# Side-chain swaps in a minibinder against a TfoX C-terminal domain-containing protein

Target, a TfoX C-terminal domain-containing protein from Betaproteobacteria: MTTTTTNTTTTPTPIERTPNIGPTLASELRGVGIDSLEALMRVGFWDAWLQLRRVNPERDGVPACLALAGAVAGVRWNHLPPRVRADIRQRVKAART

Starting minibinder, 86 residues: QEEEEKKKALSKLFLILLKFLKRLPEDERKRILSFIKQVASFKNVDVIVKGDRYTVWFYDKNGNFVMYVIRIDDKDVPIIEFRLYR

Here is the predicted structure of the unmutated complex.
């Protein structure tokens, strides 16, 4: 039964209710099959970002990728270590054209 | 003070991971042992504990910037949500 297993403790966090993830980003993530924080964690923030970019190559990626990384890390994006934020910015910039 | 809190958090996490180690696939086991070895000095590692979630960042021996996210459930079973960031 759901109450005697981990179902109640493993109920997915809907992607719309995930910190850092706004309505537009949540909708885009659902569009690529990522509907929960737990799904985002399985995919990983970089691979999730790449999936979003494939669907919409014109998407400005730096704020989105930082938001995804923050969501996975369980912190607000601006609390990610400065090295992490710098690496993400460089990686996203390199991946644009 | 903050270094002492970091050491406590990592030490607790290490004990849980070591208890759980033999349940992991061999590749994951090697990765976790390497993780513990690299961060055991508490040098060049960042950790944030938020509720039952440990987020740990460090550089591995190859220079890759690595992040682990590990959640501990009510029964102290680790759920390893780790992602290598390069």
């Amino acid at each position: 039964m759901t109450t005697t297993t981990t179902n109640t403790t493993t109920t997915p966090t809907p992607i719309e209710r995930t910190p850092n993830i706004g309505p537009t980003l949540a909708s885009e993530l659902r569009g690529v099959g990522i509907d929960s924080l737990e799904a985002l964690m399985r995919v990983g923030f970089w691979d999730a970002w790449l999936q979003l970019r494939r669907v919409n190559p014109e998407r400005d990626g730096v704020p989105a990728c930082l938001a995804l990384a923050g969501a996975v890390a369980g912190v607000r994006w601006n609390h990610l270590p400065p090295r992490v934020r710098a690496d993400i910015r460089q990686r996203v910039k390199a991946a644009r054209t | 003070q903050e270094e002492e809190e970091k050491k406590k958090a990592l030490s607790k996490l290490f004990l849980i991971l070591l208890k759980f180690l033999k349940r992991l696939p061999e590749d994951e086991r090697k990765r976790i042992l390497s993780f513990i070895k690299q961060v055991a000095s508490f040098k060049n590692v960042d950790v944030i504990v938020k509720g039952d979630r440990y987020t740990v960042w460090f550089y591995d021996k190859n220079g890759n910037f690595v992040m682990y996210v590990i959640r501990i459930d009510d029964k102290d079973v680790p759920i390893i949500e780790f992602r290598l960031y390069r």

The binder laid its four-stranded sheet against a largely helical face of the target. Target Met41, Phe45, Ala73, Val75, Pro81 and Val84 offered nonpolar surface, with Arg83, Asp87 and Arg91 nearby. All structures and effects on binding here are a prediction model's estimates, and none was measured. Each trial was built on and compared with the best design so far, called the reference.

## Trial 1: K50S, R53M, W57D

K50S, R53M and W57D were together predicted to impair binding, and the model could not settle on a pose. On the binder's second strand, Trp57 had covered target Ala73, Pro81 and Val84, and Arg53 had rested on target Met41. First-strand Lys50 only grazed target Gly74. Placing a charged aspartate against a nonpolar patch was the likeliest cost.

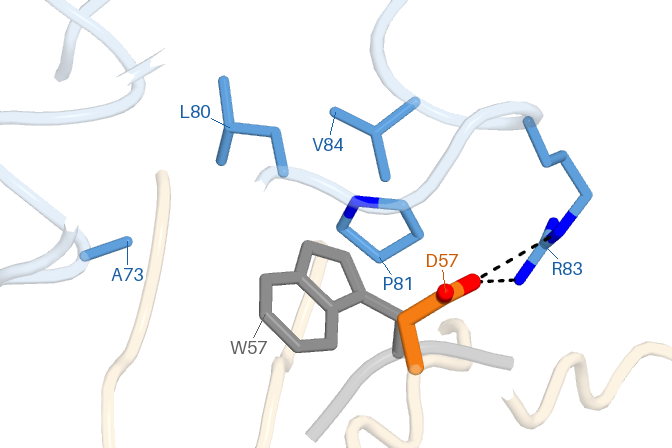
W57D near target Ala73, Pro81 and Val84, with the old side chain gray, the new one orange and target residues blue. Each close-up shows one of several predicted models, with close polar atoms joined by dashes; the discussion ignores those that don't recur across predictions.

## Trial 2: Y85I, R86M

Y85I and R86M, at the binder's C-terminus, were predicted to improve binding. Binder Met86 kept Arg86's backbone hydrogen bond to target Arg91 and added packing against target Phe45, Trp46 and Arg91. Removing a positive charge beside an arginine may also have helped. Binder Tyr85 had only brushed the target, and Ile85 made no lasting contact in this pose. Both swaps entered the reference.

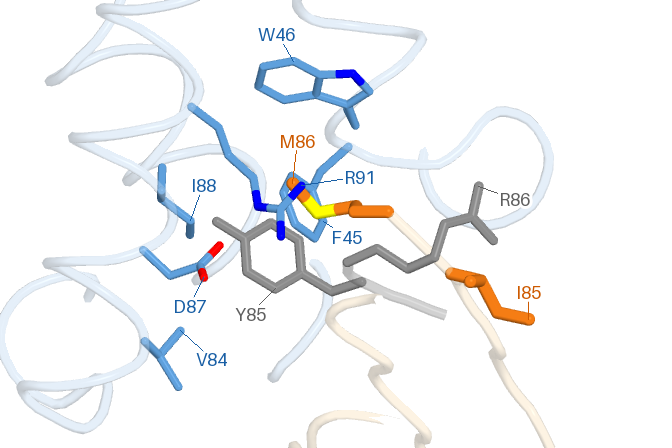
R86M and Y85I with target Phe45, Trp46 and Arg91.

## Trial 3: E81Y, R83Y

With E81Y and R83Y on the fourth strand, predicted binding improved again. Binder Glu81 and Arg83 had contributed little contact. Both tyrosines lay against target Met41, and Tyr83 also covered target Gly44 and hydrogen-bonded to the Met41 backbone. Aromatic rings plausibly suited the methionine better than charged groups did.

The pose shifted, and this design became the reference. In it, binder Ile85 occupied the Phe45 and Trp46 patch of the target, and binder Asn44 bonded to target Arg83.

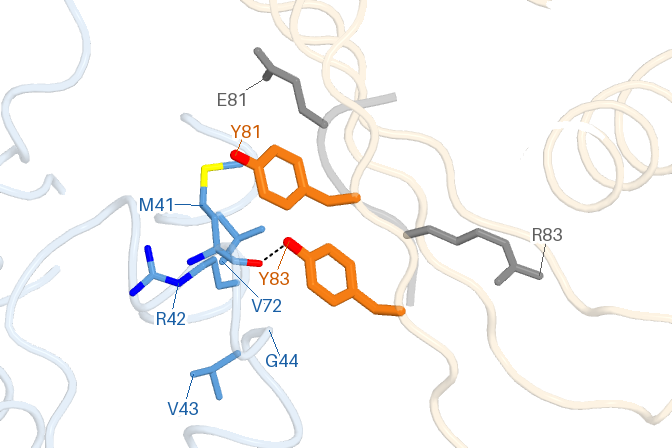
R83Y and E81Y beside target Met41 and Gly44.

## Trial 4: V69W, Y83V, I85E

V69W, Y83V and I85E were predicted to impair binding severely, and no reliable pose emerged. Tryptophan may have crowded target Met41, where the binder's third-strand Val69 had sat. Valine lacked the reach and hydroxyl of binder Tyr83, while glutamate put a charge where Ile85 had met target Phe45 and Trp46. Any of these could have been responsible.

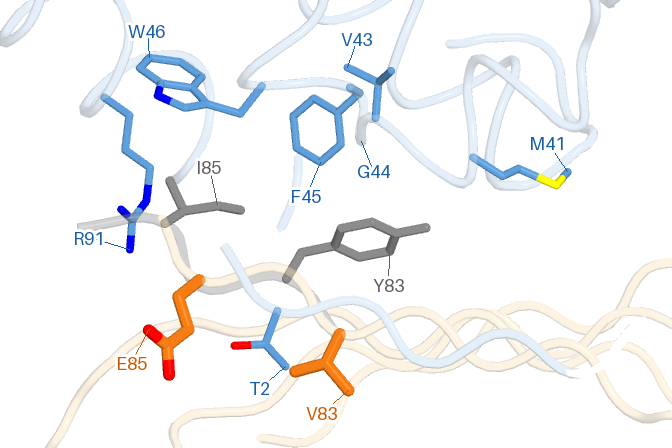
Y83V and I85E with target Met41, Gly44, Phe45 and Trp46.

## Trial 5: I48R, T55D

A large loss of binding was predicted for I48R with T55D, and the placement of the binder became uncertain. Its first-strand Ile48 had nestled against target Val75, Leu80 and Pro81, and second-strand Thr55 against target Ala73. Both swaps brought charge to nonpolar surface, where shedding water would probably be costly.

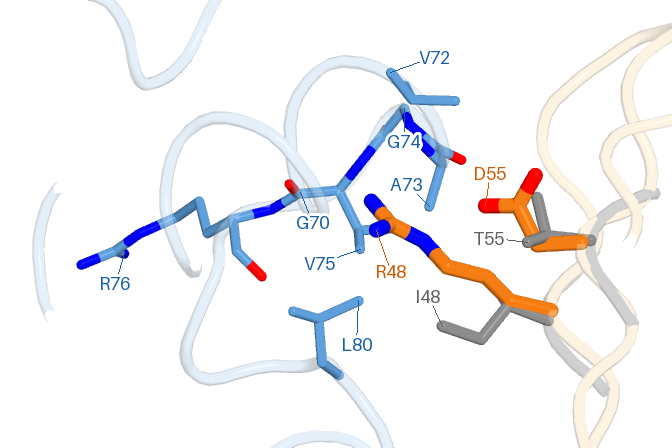
I48R and T55D, laid onto the earlier design's pose, near target Ala73, Val75 and Leu80.

## Trial 6: D74L, Y83F

D74L and Y83F were predicted to impair binding. Binder Phe83 still covered target Met41 and Gly44, but without a hydroxyl it lost the bond to the Met41 backbone. The pose moved, and binder Trp57 left target Pro81. Loop residue 74 of the binder made little contact as either aspartate or leucine, so the hydroxyl seemed the likelier cause.

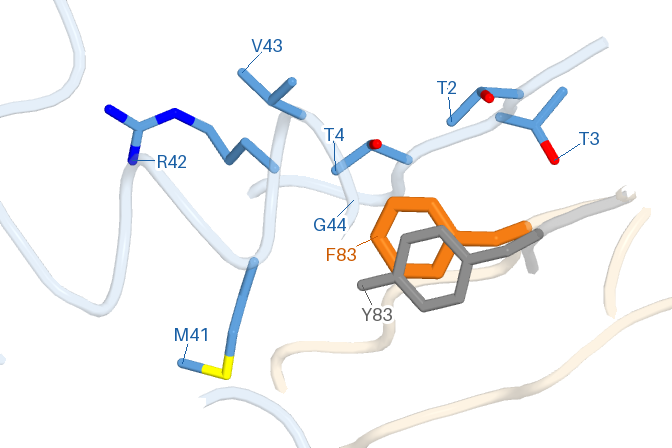
Y83F with target Thr2, Met41, Val43 and Gly44.

## Trial 7: I48L, W57F

I48L and W57F left predicted binding about the same, and the reference stayed. Binder Leu48 met target Val75, Leu80 and Pro81 just as isoleucine had. The smaller Phe57 kept target Pro81 and Val84 but gave up Ala73 and Leu80. In the shifted pose, binder Thr55 and Met67 gained contacts with target Ala73, perhaps compensating.

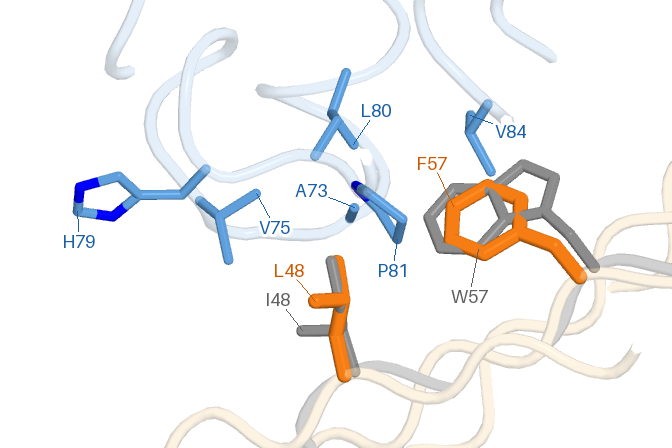
I48L and W57F near target Val75, Leu80, Pro81 and Val84.

## Trial 8: D46E, I85L

For D46E with I85L, the prediction was essentially unchanged binding, and neither was kept. On the binder's first strand, Glu46 lost Asp46's salt bridge to target Arg83, but stayed on target Pro81 and reached Val84. Binder Leu85 reproduced the isoleucine's contacts, suggesting that the exact branching mattered little.

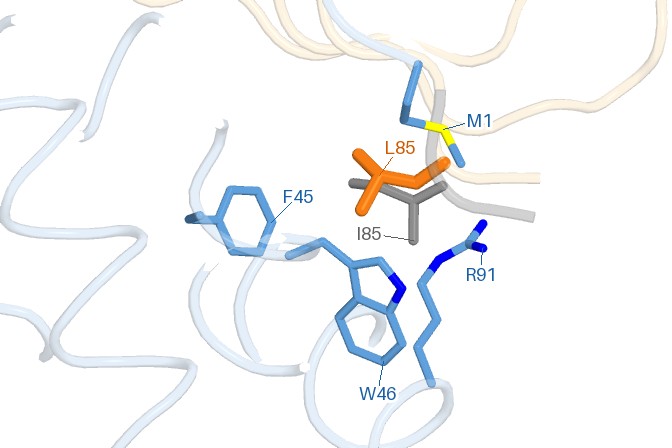
I85L against target Phe45, Trp46 and Arg91.

## Trial 9: R53S, Y59H, G63V

R53S, Y59H and G63V were predicted to impair binding. Binder Arg53 had been hydrogen-bonding to the backbone of target Ala71 and Val72, which the short serine no longer did. Second-strand His59 preserved the tyrosine's bond to target Asp87, and third-strand Val63 gained a backbone bond to target Arg91. Losing the arginine's reach was a plausible cause, although the pose also shifted.

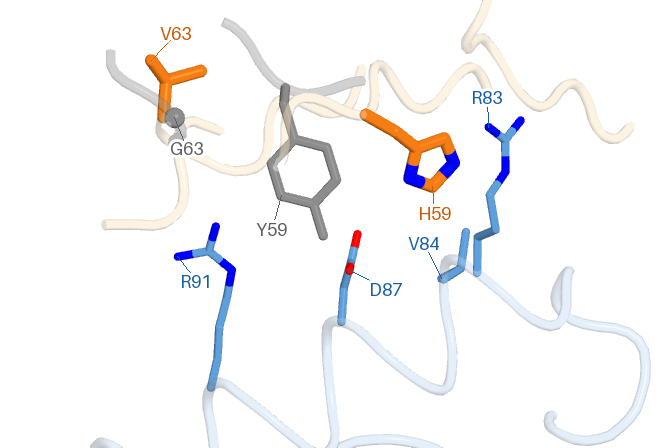
Y59H and G63V with target Arg83, Val84, Asp87 and Arg91.

## Trial 10: R53L, G63A, V69R

Predicted binding fell sharply with R53L, G63A and V69R, and the model found no convincing pose. Leucine could not supply binder Arg53's side-chain hydrogen bonds, and arginine put a long, charged group where binder Val69 had touched target Met41. Binder Gly63 had been only marginally in contact with target Arg91.

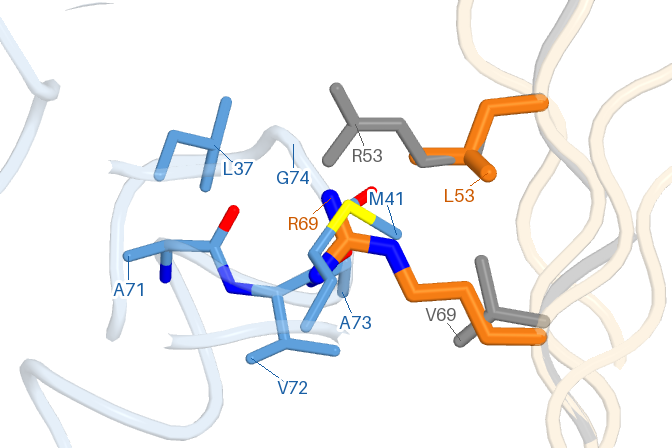
R53L and V69R, laid onto the earlier design's pose, near target Met41, Ala71 and Val72.

## Trial 11: D46R, R71E, I85V

D46R, R71E and I85V were expected to impair binding. Binder Arg46 replaced a salt bridge with a like charge beside target Arg83, and binder Asn44 lost its bond to that residue. Third-strand Glu71 still touched target Met41, and binder Val85 retained the isoleucine's contacts. Repulsion at position 46 was the simplest reading.

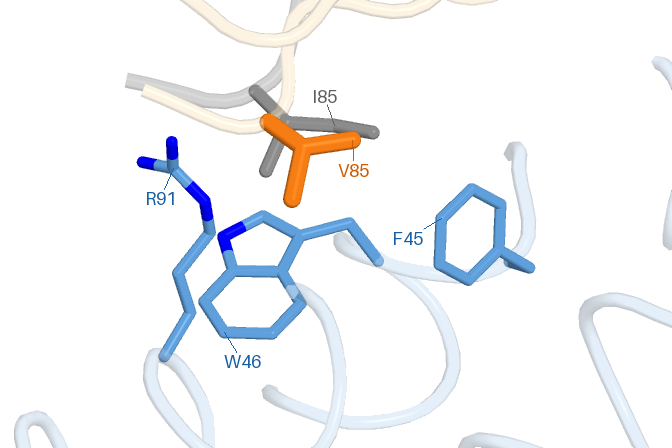
I85V with target Phe45, Trp46 and Arg91.

## Trial 12: Y59I, Y81R

The pair Y59I and Y81R was predicted to impair binding greatly, leaving no dependable pose. Isoleucine could not make binder Tyr59's hydrogen bond to target Asp87. Arginine replaced the ring of binder Tyr81 on target Met41 and brought a positive charge toward target Arg42. This trial could not separate the effects.

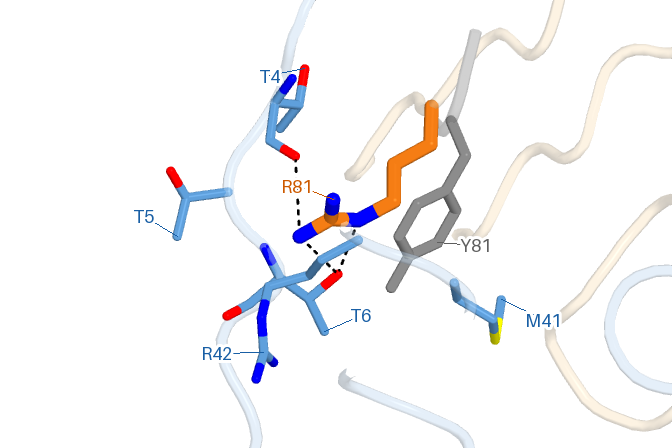
Y81R near target Met41 and Arg42.

## Trial 13: Y59W, F65Y

Y59W with F65Y was also predicted to impair binding heavily. Binder Trp59 stayed against target Arg83 but lost the bond to Asp87. Third-strand Tyr65 kept target Val84 and traded Asp87 for Arg83. The pose shifted, and binder Ile48 came away from target Leu80 and Pro81. The added bulk may have levered the sheet out of position.

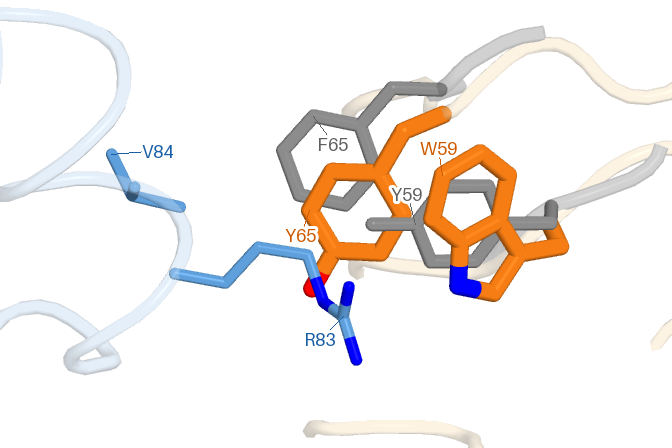
F65Y and Y59W by target Arg83 and Val84, with the old binder laid onto the new pose.

## Trial 14: D46E, F65R, Y83A

D46E, F65R and Y83A brought a steep predicted loss of binding. Binder Ala83 lost all of the tyrosine's contacts with target Met41 and Gly44. Binder Arg65 formed a salt bridge with target Asp87 but left Val84, and Glu46 behaved as in trial 8. The new salt bridge apparently could not repay the lost packing.

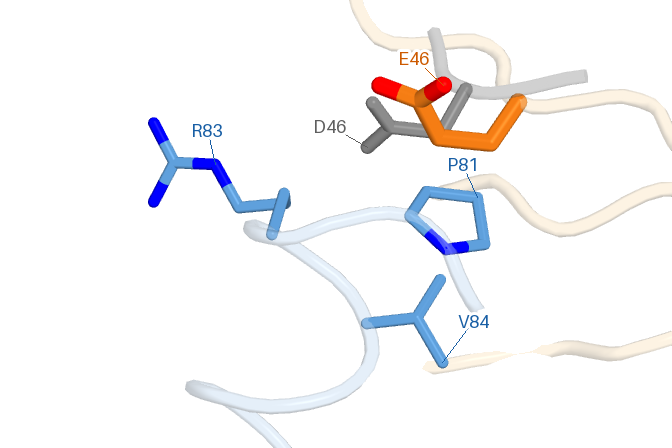
D46E with target Pro81, Arg83 and Val84.

## Trial 15: N44R, Y59L, Y83F

The model predicted that N44R, Y59L and Y83F would impair binding. In a binder loop, Arg44 lost the backbone bond to target Arg83 and set a positive charge beside it. Binder Leu59 only skimmed target Asp87 and Arg91, and Phe83 again lacked the bond to target Met41. The changes at 44 and 83 both offered plausible explanations.

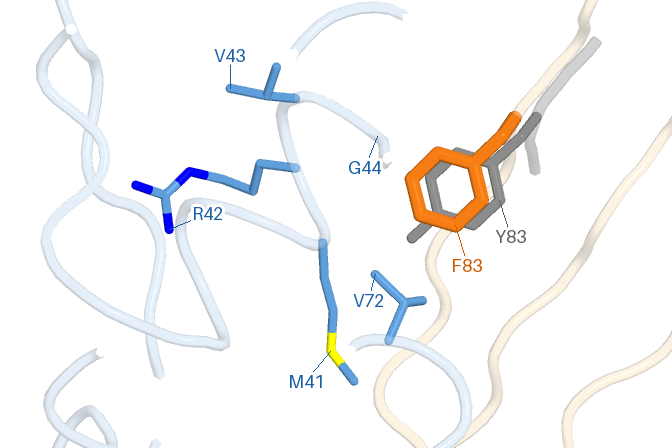
Y83F beside target Met41 and Gly44.

## Trial 16: Y81F, Y83F

Y81F and Y83F were predicted to impair binding markedly. Both binder rings stayed on target Met41, with Phe81 also touching target Arg42 and Phe83 touching Val43, but the hydrogen bond from position 83 was gone. Since only hydroxyls were removed, at least one evidently mattered. The contacts did not fully explain the size of the loss.

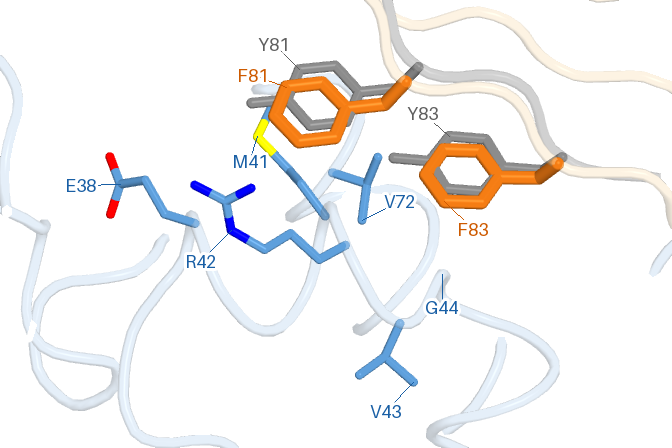
Y83F and Y81F with target Met41, Arg42, Val43 and Gly44.

## Trial 17: W57F, F65M, M86N

Together, W57F, F65M and M86N were predicted to improve binding, and they became part of the reference. Binder Phe57 kept only target Val84, Met65 preserved the phenylalanine's contacts with target Val84 and Asp87, and Asn86 sat loosely near target Trp46 and Arg91.

The gains came elsewhere. Binder Thr55 bonded to the backbone of target Ala73, Met67 leaned on that alanine, and Gly63 bonded to target Arg91, though Arg53 and Tyr59 lost some contacts. Smaller side chains may have let the sheet settle better, but W57F had brought no gain in trial 7, and no single swap could be credited.

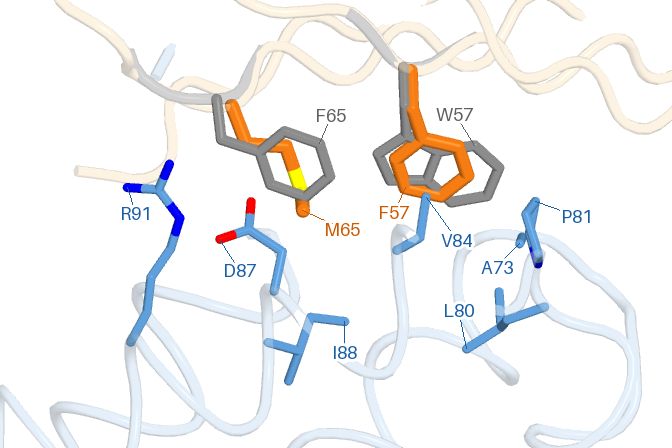
W57F and F65M near target Ala73, Pro81, Val84 and Asp87.

## Trial 18: Y59I, G63S, I85V

Y59I, G63S and I85V made no appreciable difference to predicted binding and were not kept. Binder Ile59 lost the bond to target Asp87, Ser63 kept the backbone bond to target Arg91, and Val85 still met target Phe45 and Trp46. The tolerance of Y59I pointed toward Y81R as the problem in trial 12, although the reference had since changed.

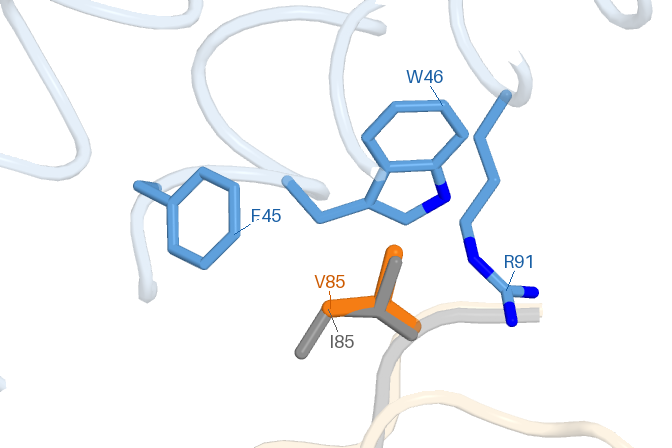
I85V by target Phe45, Trp46 and Arg91.

## Trial 19: K50Y, Y59S

Predicted binding held about level with K50Y and Y59S, so the reference stood. Binder Tyr50 lay against target Gly74 in place of the lysine's hydrogen bond to its backbone. Binder Ser59 made no lasting contact, again suggesting that the bond to target Asp87 was dispensable in this reference.

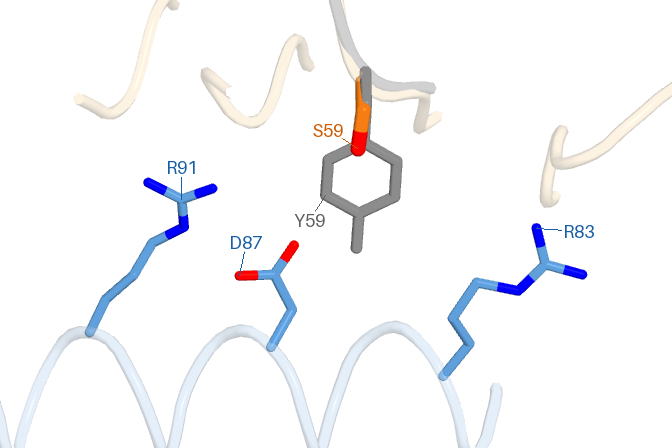
Y59S near target Arg83, Asp87 and Arg91.

## The final design

The best design came from trial 17: QEEEEKKKALSKLFLILLKFLKRLPEDERKRILSFIKQVASFKNVDVIVKGDRYTVFFYDKNGNMVMYVIRIDDKDVPIIYFYLIN

It differed from the start by W57F, F65M, E81Y, R83Y, Y85I and R86N. It was predicted to bind far better, and its modelled interface was confident.

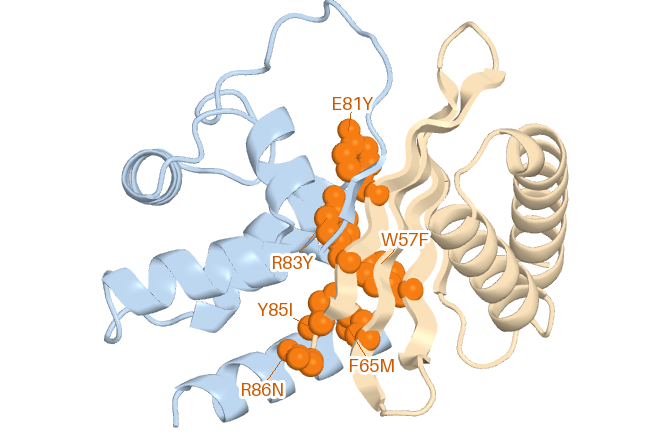
The whole final complex, with the target pale blue, the binder pale orange and the side chains that differ from the start as orange spheres.

## What this target wants from a binder

The predictions favored binder tyrosines at 81 and 83 over target Met41, with Tyr83 bonding to its backbone and the compact Val69 alongside. Every trial that replaced one of these fared worse, though always with another swap present.

They also favored nonpolar side chains along the sheet: Ile or Leu at binder 48 for target Val75, Leu80 and Pro81, an aromatic at 57 and Met or Phe at 65 for target Val84, and Ile, Leu or Val at 85 for target Phe45 and Trp46.

Among polar contacts, they favored binder Arg53 and Thr55 for the target backbone at Val72 and Ala73, and Asn44 and an acidic residue 46 near target Arg83. Binder positions 50, 59 and 63 looked more forgiving in the final design.

The changes to avoid, on these predictions, were new charges against the nonpolar patches, arginine at binder 44 or 46, extra bulk at 59 and 65 together, and loss of the Tyr83 hydroxyl.